The binder, a nanobody, covers a surface formed mostly of β-strands and edged by loops on a Methylobacterium protein of unassigned function. Aromatic, aliphatic, polar and charged side chains all lie exposed there.

Target sequence: MRLMILAVVALSASQAAADPCDIAAARIAAQVGGSVRTRIGPAIKMQHPEAANFSLDCKGAIISRVSGSKDDPGSVAGFAQLIARTSSLALGTTEDQAAGVMLSCVRAASRAAGTLKEAKASGLKVECFVKGDYVALEVTRP

Starting nanobody: QVQLQESGGGLVQAGGSLRLSCAASGNILIILLMGWYRQAPGKEREFVAAISSSGTTNYADSVKGRFTISRDNAKNTVYLQMNSLKPEDTAVYYCASIFRGYWGQGTQVTVSS

Folding the sequences together gives this model.
Amino acid sequence: MRLMILAVVALSASQAAADPCDIAAARIAAQVGGSVRTRIGPAIKMQHPEAANFSLDCKGAIISRVSGSKDDPGSVAGFAQLIARTSSLALGTTEDQAAGVMLSCVRAASRAAGTLKEAKASGLKVECFVKGDYVALEVTRP
Amino acid sequence: QVQLQESGGGLVQAGGSLRLSCAASGNILIILLMGWYRQAPGKEREFVAAISSSGTTNYADSVKGRFTISRDNAKNTVYLQMNSLKPEDTAVYYCASIFRGYWGQGTQVTVSS
Repeated sequence: MRLMILAVVALSASQAAADPCDIAAARIAAQVGGSVRTRIGPAIKMQHPEAANFSLDCKGAIISRVSGSKDDPGSVAGFAQLIARTSSLALGTTEDQAAGVMLSCVRAASRAAGTLKEAKASGLKVECFVKGDYVALEVTRP
Repeated sequence: QVQLQESGGGLVQAGGSLRLSCAASGNILIILLMGWYRQAPGKEREFVAAISSSGTTNYADSVKGRFTISRDNAKNTVYLQMNSLKPEDTAVYYCASIFRGYWGQGTQVTVSS
């Protein structure tokens, strides 16, 4: 009886509210130590201590974009680790591959503060913007 | 899916002020970086100001101290307060979602001497 009730509840939750992309986002949020806040259209707004902004975009059932920003003078390393790990989980690369492309982009944007930069490698595209303490990244698969 | 509409442009005397608004249809809260660009006749479009969804701001050097960008996420609206206007501020001003490539149609600002 108890096992049948749990199975019915799980099926009901899966059928009533479960979007495969929402499920993936919730799992990734838990894995990186963050939480899902809300979904608005294709975008899932998330929260994490290492990011001022953190979100995932859905394209149908899959996550197609990882976005984040940091805007304080604290360590950027935790923010970079968050976005690299999230990109690995969401976009199917290794964490090191994602970190490498992100770092390439941020270095270019740091040399040209206030200019949008792009880097492509390892099957990822990173767009980035750096000015002062503000760093913003968007990661997609081209 | 996201449409941006600027308003608040017009003709103003040098030294005057204008406030531009950029209203979004759909939900702009998910867009990390919103900005204002401007284009004078015969010139390339140039960056004016940017604001993150958390409110962190960035300005072109030519407008720093005179212009203030702000946002109201509850109203899906971004603002540009322009003070101490100069003839060289004359341009069409565009609101944009910088990473997503959404642009408004533009609003004319004309500063007479």

Every structure and binding effect described here is computed rather than measured. Each candidate is made from, and compared with, the best design so far, called the parent sequence.

The first candidate changes binder Ser54 to Asn and Asn58 to Tyr in CDR2, and Phe99 to Asn in CDR3. The starting nanobody has no reliable placement on the target, so its contacts are unknown. Following these mutations, it is predicted to bind more weakly. The candidate also lacks a reliable placement, leaving the decline unexplained.

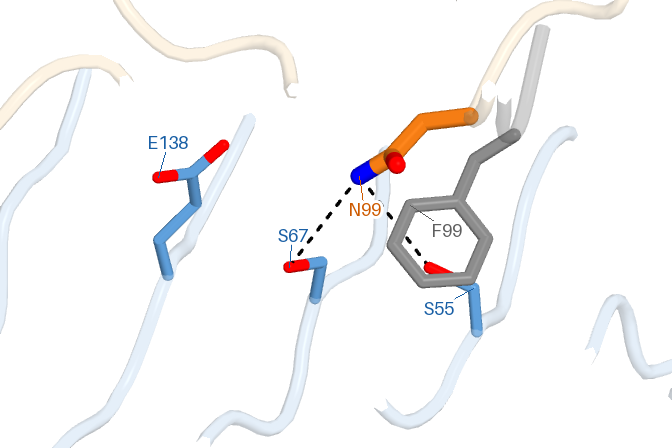
Phe99 to Asn, with the old binder overlaid on the new pose, showing the old side chain in gray, the new in orange, and target Ser55, Ser67 and Glu138 in blue. Each close-up shows one of several predicted models, with close polar atoms joined by dashes; only those that persist from model to model count as bonds in the text.

Binder Arg100 to Glu reverses a CDR3 charge whose partners are likewise undefined. Predicted affinity turns out lower. No dependable contacts emerge to explain this, and the starting design remains the parent sequence.

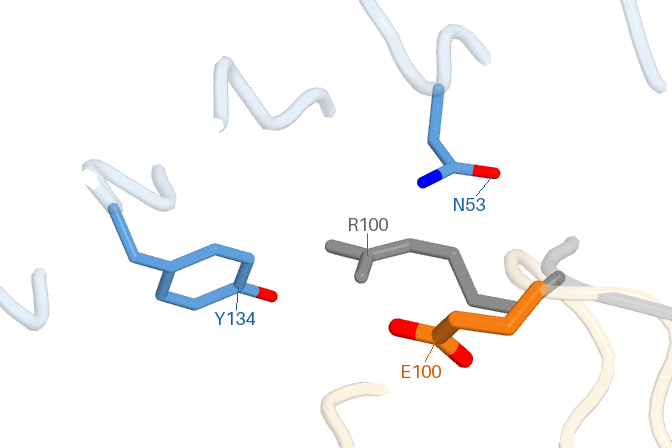
Arg100 to Glu near target Asn53 and Tyr134, with the old binder overlaid on the new pose.

The next candidate changes Leu29 to Arg and Leu32 to Phe in CDR1, and Ser52 to Asp in CDR2, of the same unplaced binder. It is likely tighter in the prediction and becomes the parent sequence. A defined complex appears: binder Arg29 rests against target Ile40, Phe32 lies across target Asn53, Ser67, Gly68 and Ser69, and Asp52 hydrogen-bonds to target Tyr134. The small serine and glycine residues plausibly leave room for a flat ring, although this candidate cannot apportion credit among the mutations.

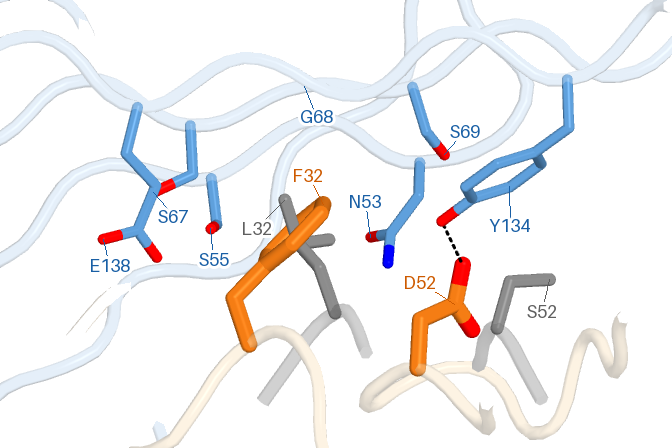
Leu32 to Phe and Ser52 to Asp, with target Asn53, Ser67, Gly68, Ser69 and Tyr134.

Binder Ile30 to Trp, Ile98 to Val and Phe99 to Asn come together. Ile30 touches target Pro42, Ile98 meets target Leu116 and Phe129, and Phe99 sits among target Leu116, Glu127 to Phe129, and Ala136 to Glu138. The mutated binder is predicted to bind far more weakly. Its placement becomes uncertain, perhaps because CDR3 loses hydrophobic surface, though the bulky tryptophan may contribute.

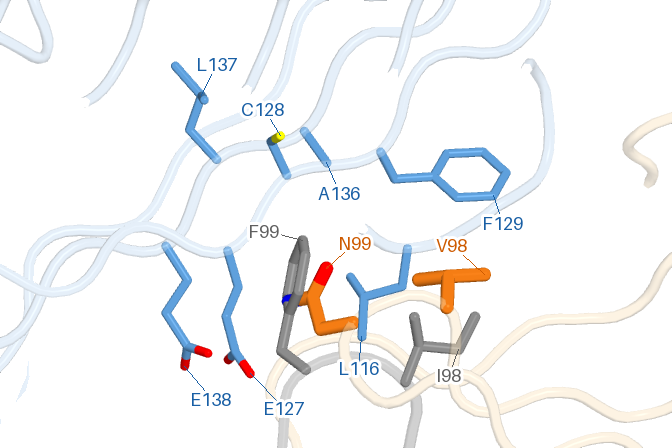
Phe99 to Asn and Ile98 to Val, with target Leu116, Glu127, Phe129, Ala136 and Glu138.

Binder Asp52 to Ser restores the original residue where aspartate hydrogen-bonds to target Tyr134. Computed affinity turns out much lower. The complex is no longer well defined even with binder Arg29 and Phe32 present, suggesting that the carboxylate provides an anchor the shorter serine cannot.

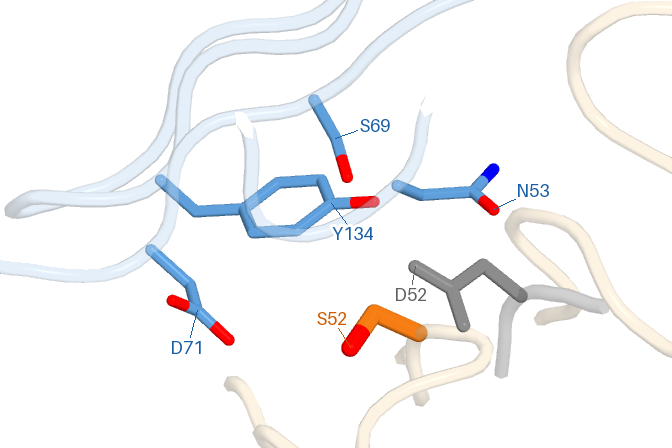
Asp52 to Ser, with target Asn53, Ser69, Asp71 and Tyr134.

In CDR1, binder Leu33 to Trp replaces a side chain lying against target Phe129. The modelled complex is likely far looser than that of the parent sequence. No reliable arrangement is found, and the indole may be too large for the space.

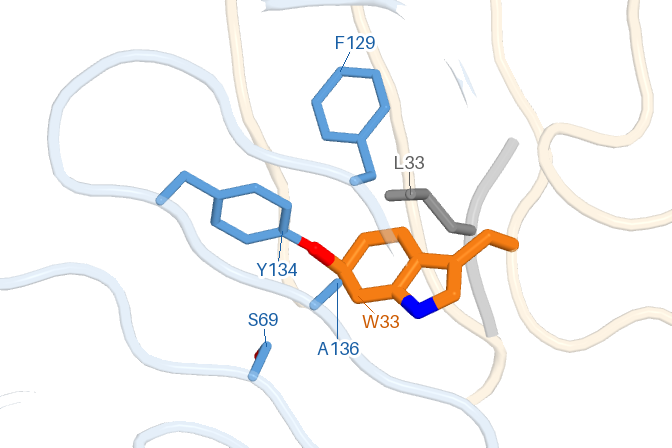
Leu33 to Trp, with target Ser69, Phe129, Tyr134 and Ala136.

Binder Leu33 to Ile alters the same contact with target Phe129. Following this mutation, the nanobody is expected to bind much more weakly. Its position is again unresolved. Because isoleucine matches leucine in size but branches nearer the backbone, the site appears to select for shape as well as volume.

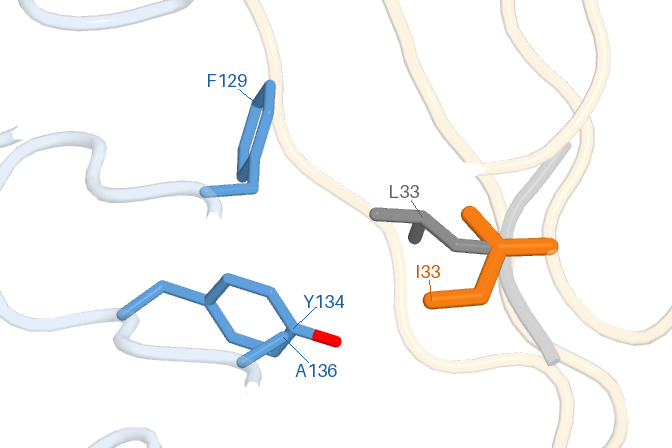
Leu33 to Ile, overlaid on the parent pose, with target Phe129, Tyr134 and Ala136.

Binder Ser53 to Asp changes a CDR2 residue that hydrogen-bonds to target Lys45 and Asn53. Predicted affinity turns out much higher, and the mutation is carried forward. The aspartate keeps the bond to target Asn53 and forms a salt bridge with Lys45, a charge pairing that probably explains the gain. Meanwhile, binder Arg100 loses its salt bridge to target Asp57 and gains a backbone hydrogen bond with Glu127.

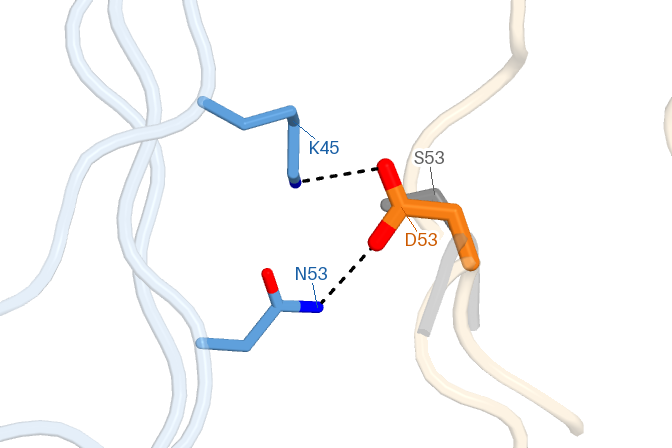
Ser53 to Asp, with target Lys45 and Asn53.

Binder Ile30 to Ser replaces a CDR1 residue that, in this parent sequence, leans on target Ile40. The computed interaction is likely looser. Serine touches target Pro42, binder Arg29 shifts from Pro42 to Ile40, and binder Asp52 loses a hydrogen bond to target Ser69. The larger hydrophobic side chain may help seat the loop.

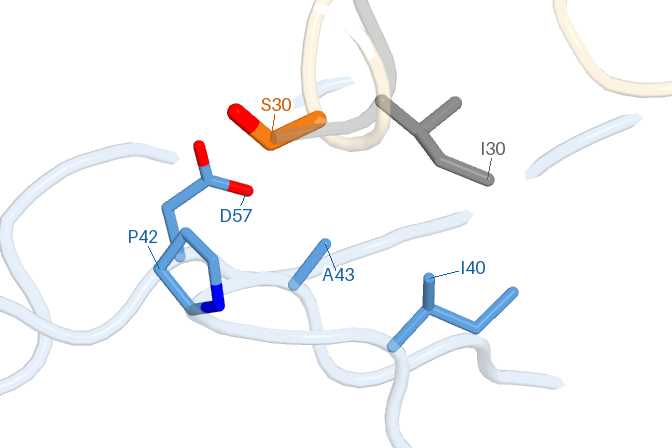
Ile30 to Ser, with target Ile40, Pro42, Ala43 and Asp57.

Binder Asn58 to Leu alters a CDR2 contact with target Lys131 and Tyr134. This candidate is predicted to bind more strongly and becomes the parent sequence. Leucine retains both neighbours and also reaches target Phe129, so a nonpolar side chain seems to suit this aromatic patch. Elsewhere, binder Phe32 gains target Ala136, and binder Arg29 moves from Pro42 to Ile40. The hydrogen bond to target Asn53 passes from binder Asp53 to Asp52, and binder Arg100 loses its backbone bond with Glu127.

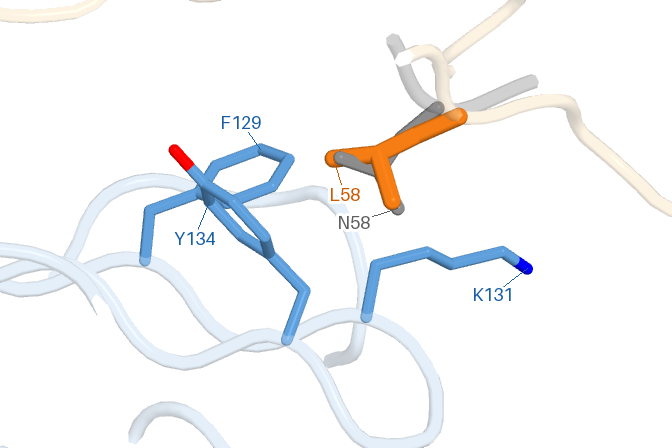
Asn58 to Leu, with target Phe129, Lys131 and Tyr134.

Another candidate combines binder Asp52 to Leu, Asp53 to His and Leu58 to Ala. The old residues respectively hydrogen-bond to target Asn53 and Tyr134, pair with Lys45, and touch Phe129, Lys131 and Tyr134. Modelled affinity turns out far lower. No clear binding mode survives, plausibly because both carboxylates and a hydrophobic contact disappear at once.

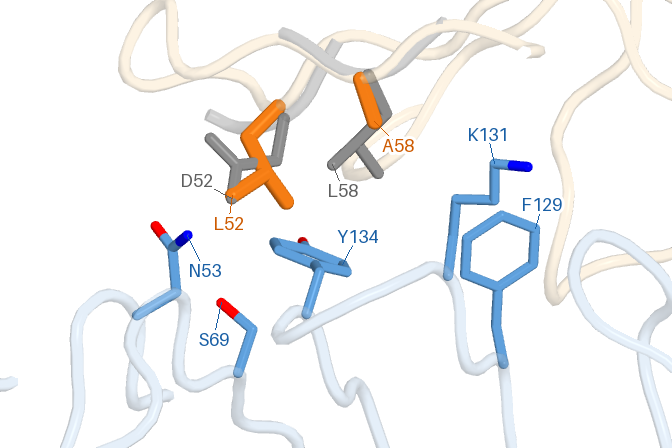
Asp52 to Leu and Leu58 to Ala, overlaid on the parent pose, with target Asn53, Phe129, Lys131 and Tyr134.

Binder Arg29 to Met, Tyr59 to Trp and Arg100 to Lys follow. Arg29 touches target Ile40 and makes a backbone hydrogen bond with Lys45, while Tyr59 only grazes target Lys131. Arg100 here bridges to target Asp57 and Glu138 while lying against the like-charged Arg65. The candidate is predicted to be much looser than the parent sequence. Methionine finds no lasting contact, tryptophan still only grazes Lys131, and lysine stays near Arg65, keeping Glu138 but losing Asp57. Target Asn53 gains a hydrogen bond from binder Asp53 and loses one with the backbone of binder Ser54. The lost arginine contacts are a plausible cause, but no mutation is isolated.

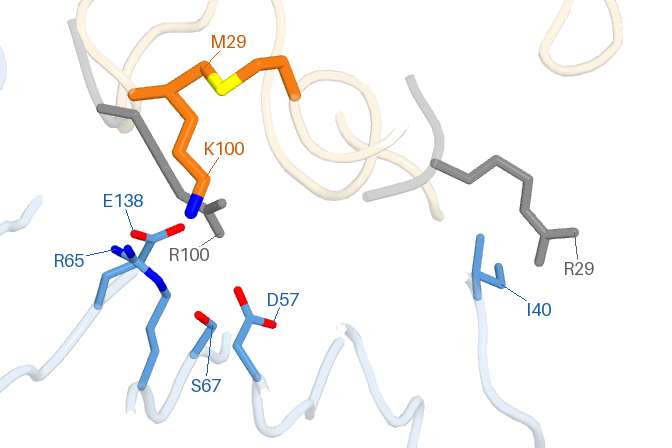
Arg100 to Lys and Arg29 to Met, with target Ile40, Asp57, Arg65 and Glu138.

Binder Asp52 to Trp replaces the hydrogen-bond partner of target Asn53 and Tyr134. Following this mutation, the nanobody is predicted to bind far more weakly. It cannot be placed with confidence. Since small serine also fares poorly, the missing carboxylate is a likelier explanation than bulk alone.

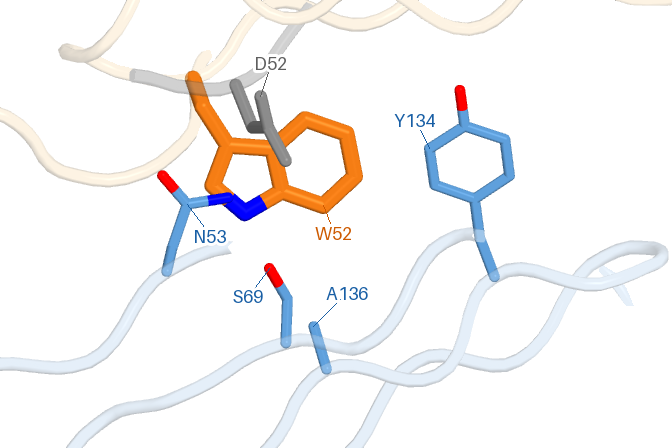
Asp52 to Trp, with target Asn53, Ser69, Tyr134 and Ala136.

Binder Asp53 to Ser reverts the residue paired with target Lys45. Computed affinity turns out lower. Serine hydrogen-bonds to target Asn53, which apparently does not make up for the salt bridge.

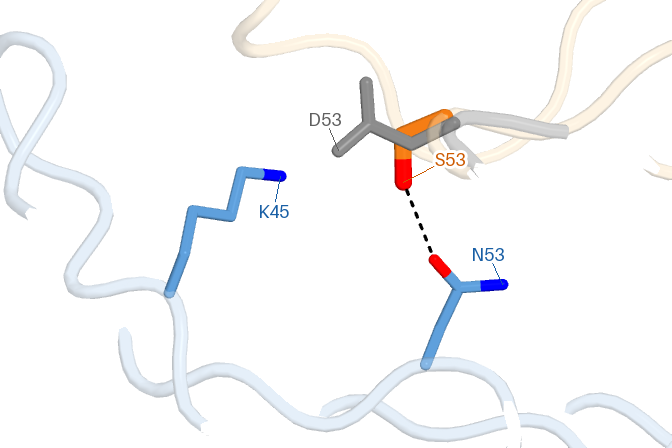
Asp53 to Ser, with target Lys45 and Asn53.

Binder Leu58 to Tyr puts a ring where leucine meets target Phe129, Lys131 and Tyr134. The predicted interaction is likely much looser, and leucine is retained. The model gives no trustworthy contacts, but tyrosine may be too long and rigid to fit.

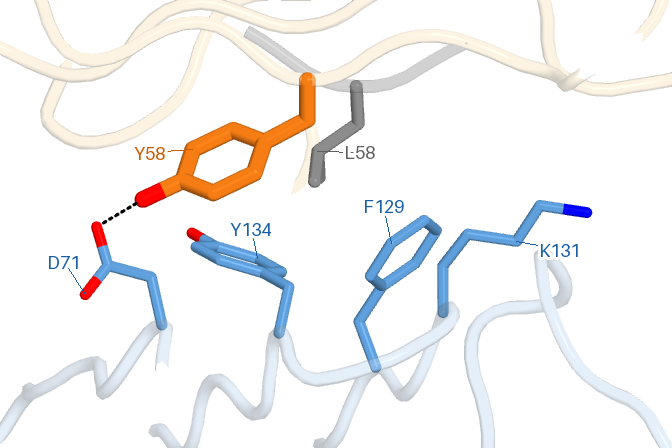
Leu58 to Tyr, with target Asp71, Phe129, Lys131 and Tyr134.

The best design carries Leu29 to Arg, Leu32 to Phe, Ser52 to Asp, Ser53 to Asp and Asn58 to Leu. Its interface is confidently modelled, and it is predicted to bind far more strongly than the start.

Final sequence: QVQLQESGGGLVQAGGSLRLSCAASGNIRIIFLMGWYRQAPGKEREFVAAIDDSGTTLYADSVKGRFTISRDNAKNTVYLQMNSLKPEDTAVYYCASIFRGYWGQGTQVTVSS

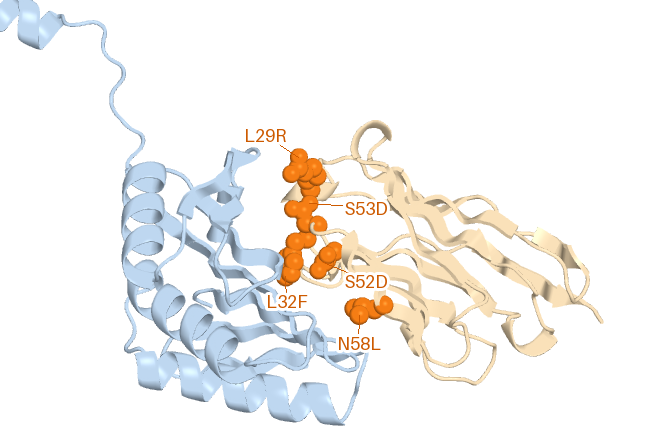
The final complex, with the target pale blue, the binder pale orange and side chains that differ from the start as orange spheres.

The predictions favor aspartates at binder positions 52 and 53, the first hydrogen-bonding to target Asn53 and Tyr134 and the second pairing with Lys45. They also favor leucines at 33 and 58 against target Phe129 and Tyr134, and isoleucine over serine at 30. Support is less direct, resting on contacts and combined mutations, for binder Phe32 over target Gly68, Ile98 and Phe99 against target Leu116 and Phe129, Arg29 on target Ile40, and Arg100 between target Asp57 and Glu138. The changes to avoid, by these predictions, are removing either CDR2 carboxylate, placing large aromatics at 33 or 58, introducing β-branching at 33 and, more tentatively, trimming the hydrophobic residues of CDR3.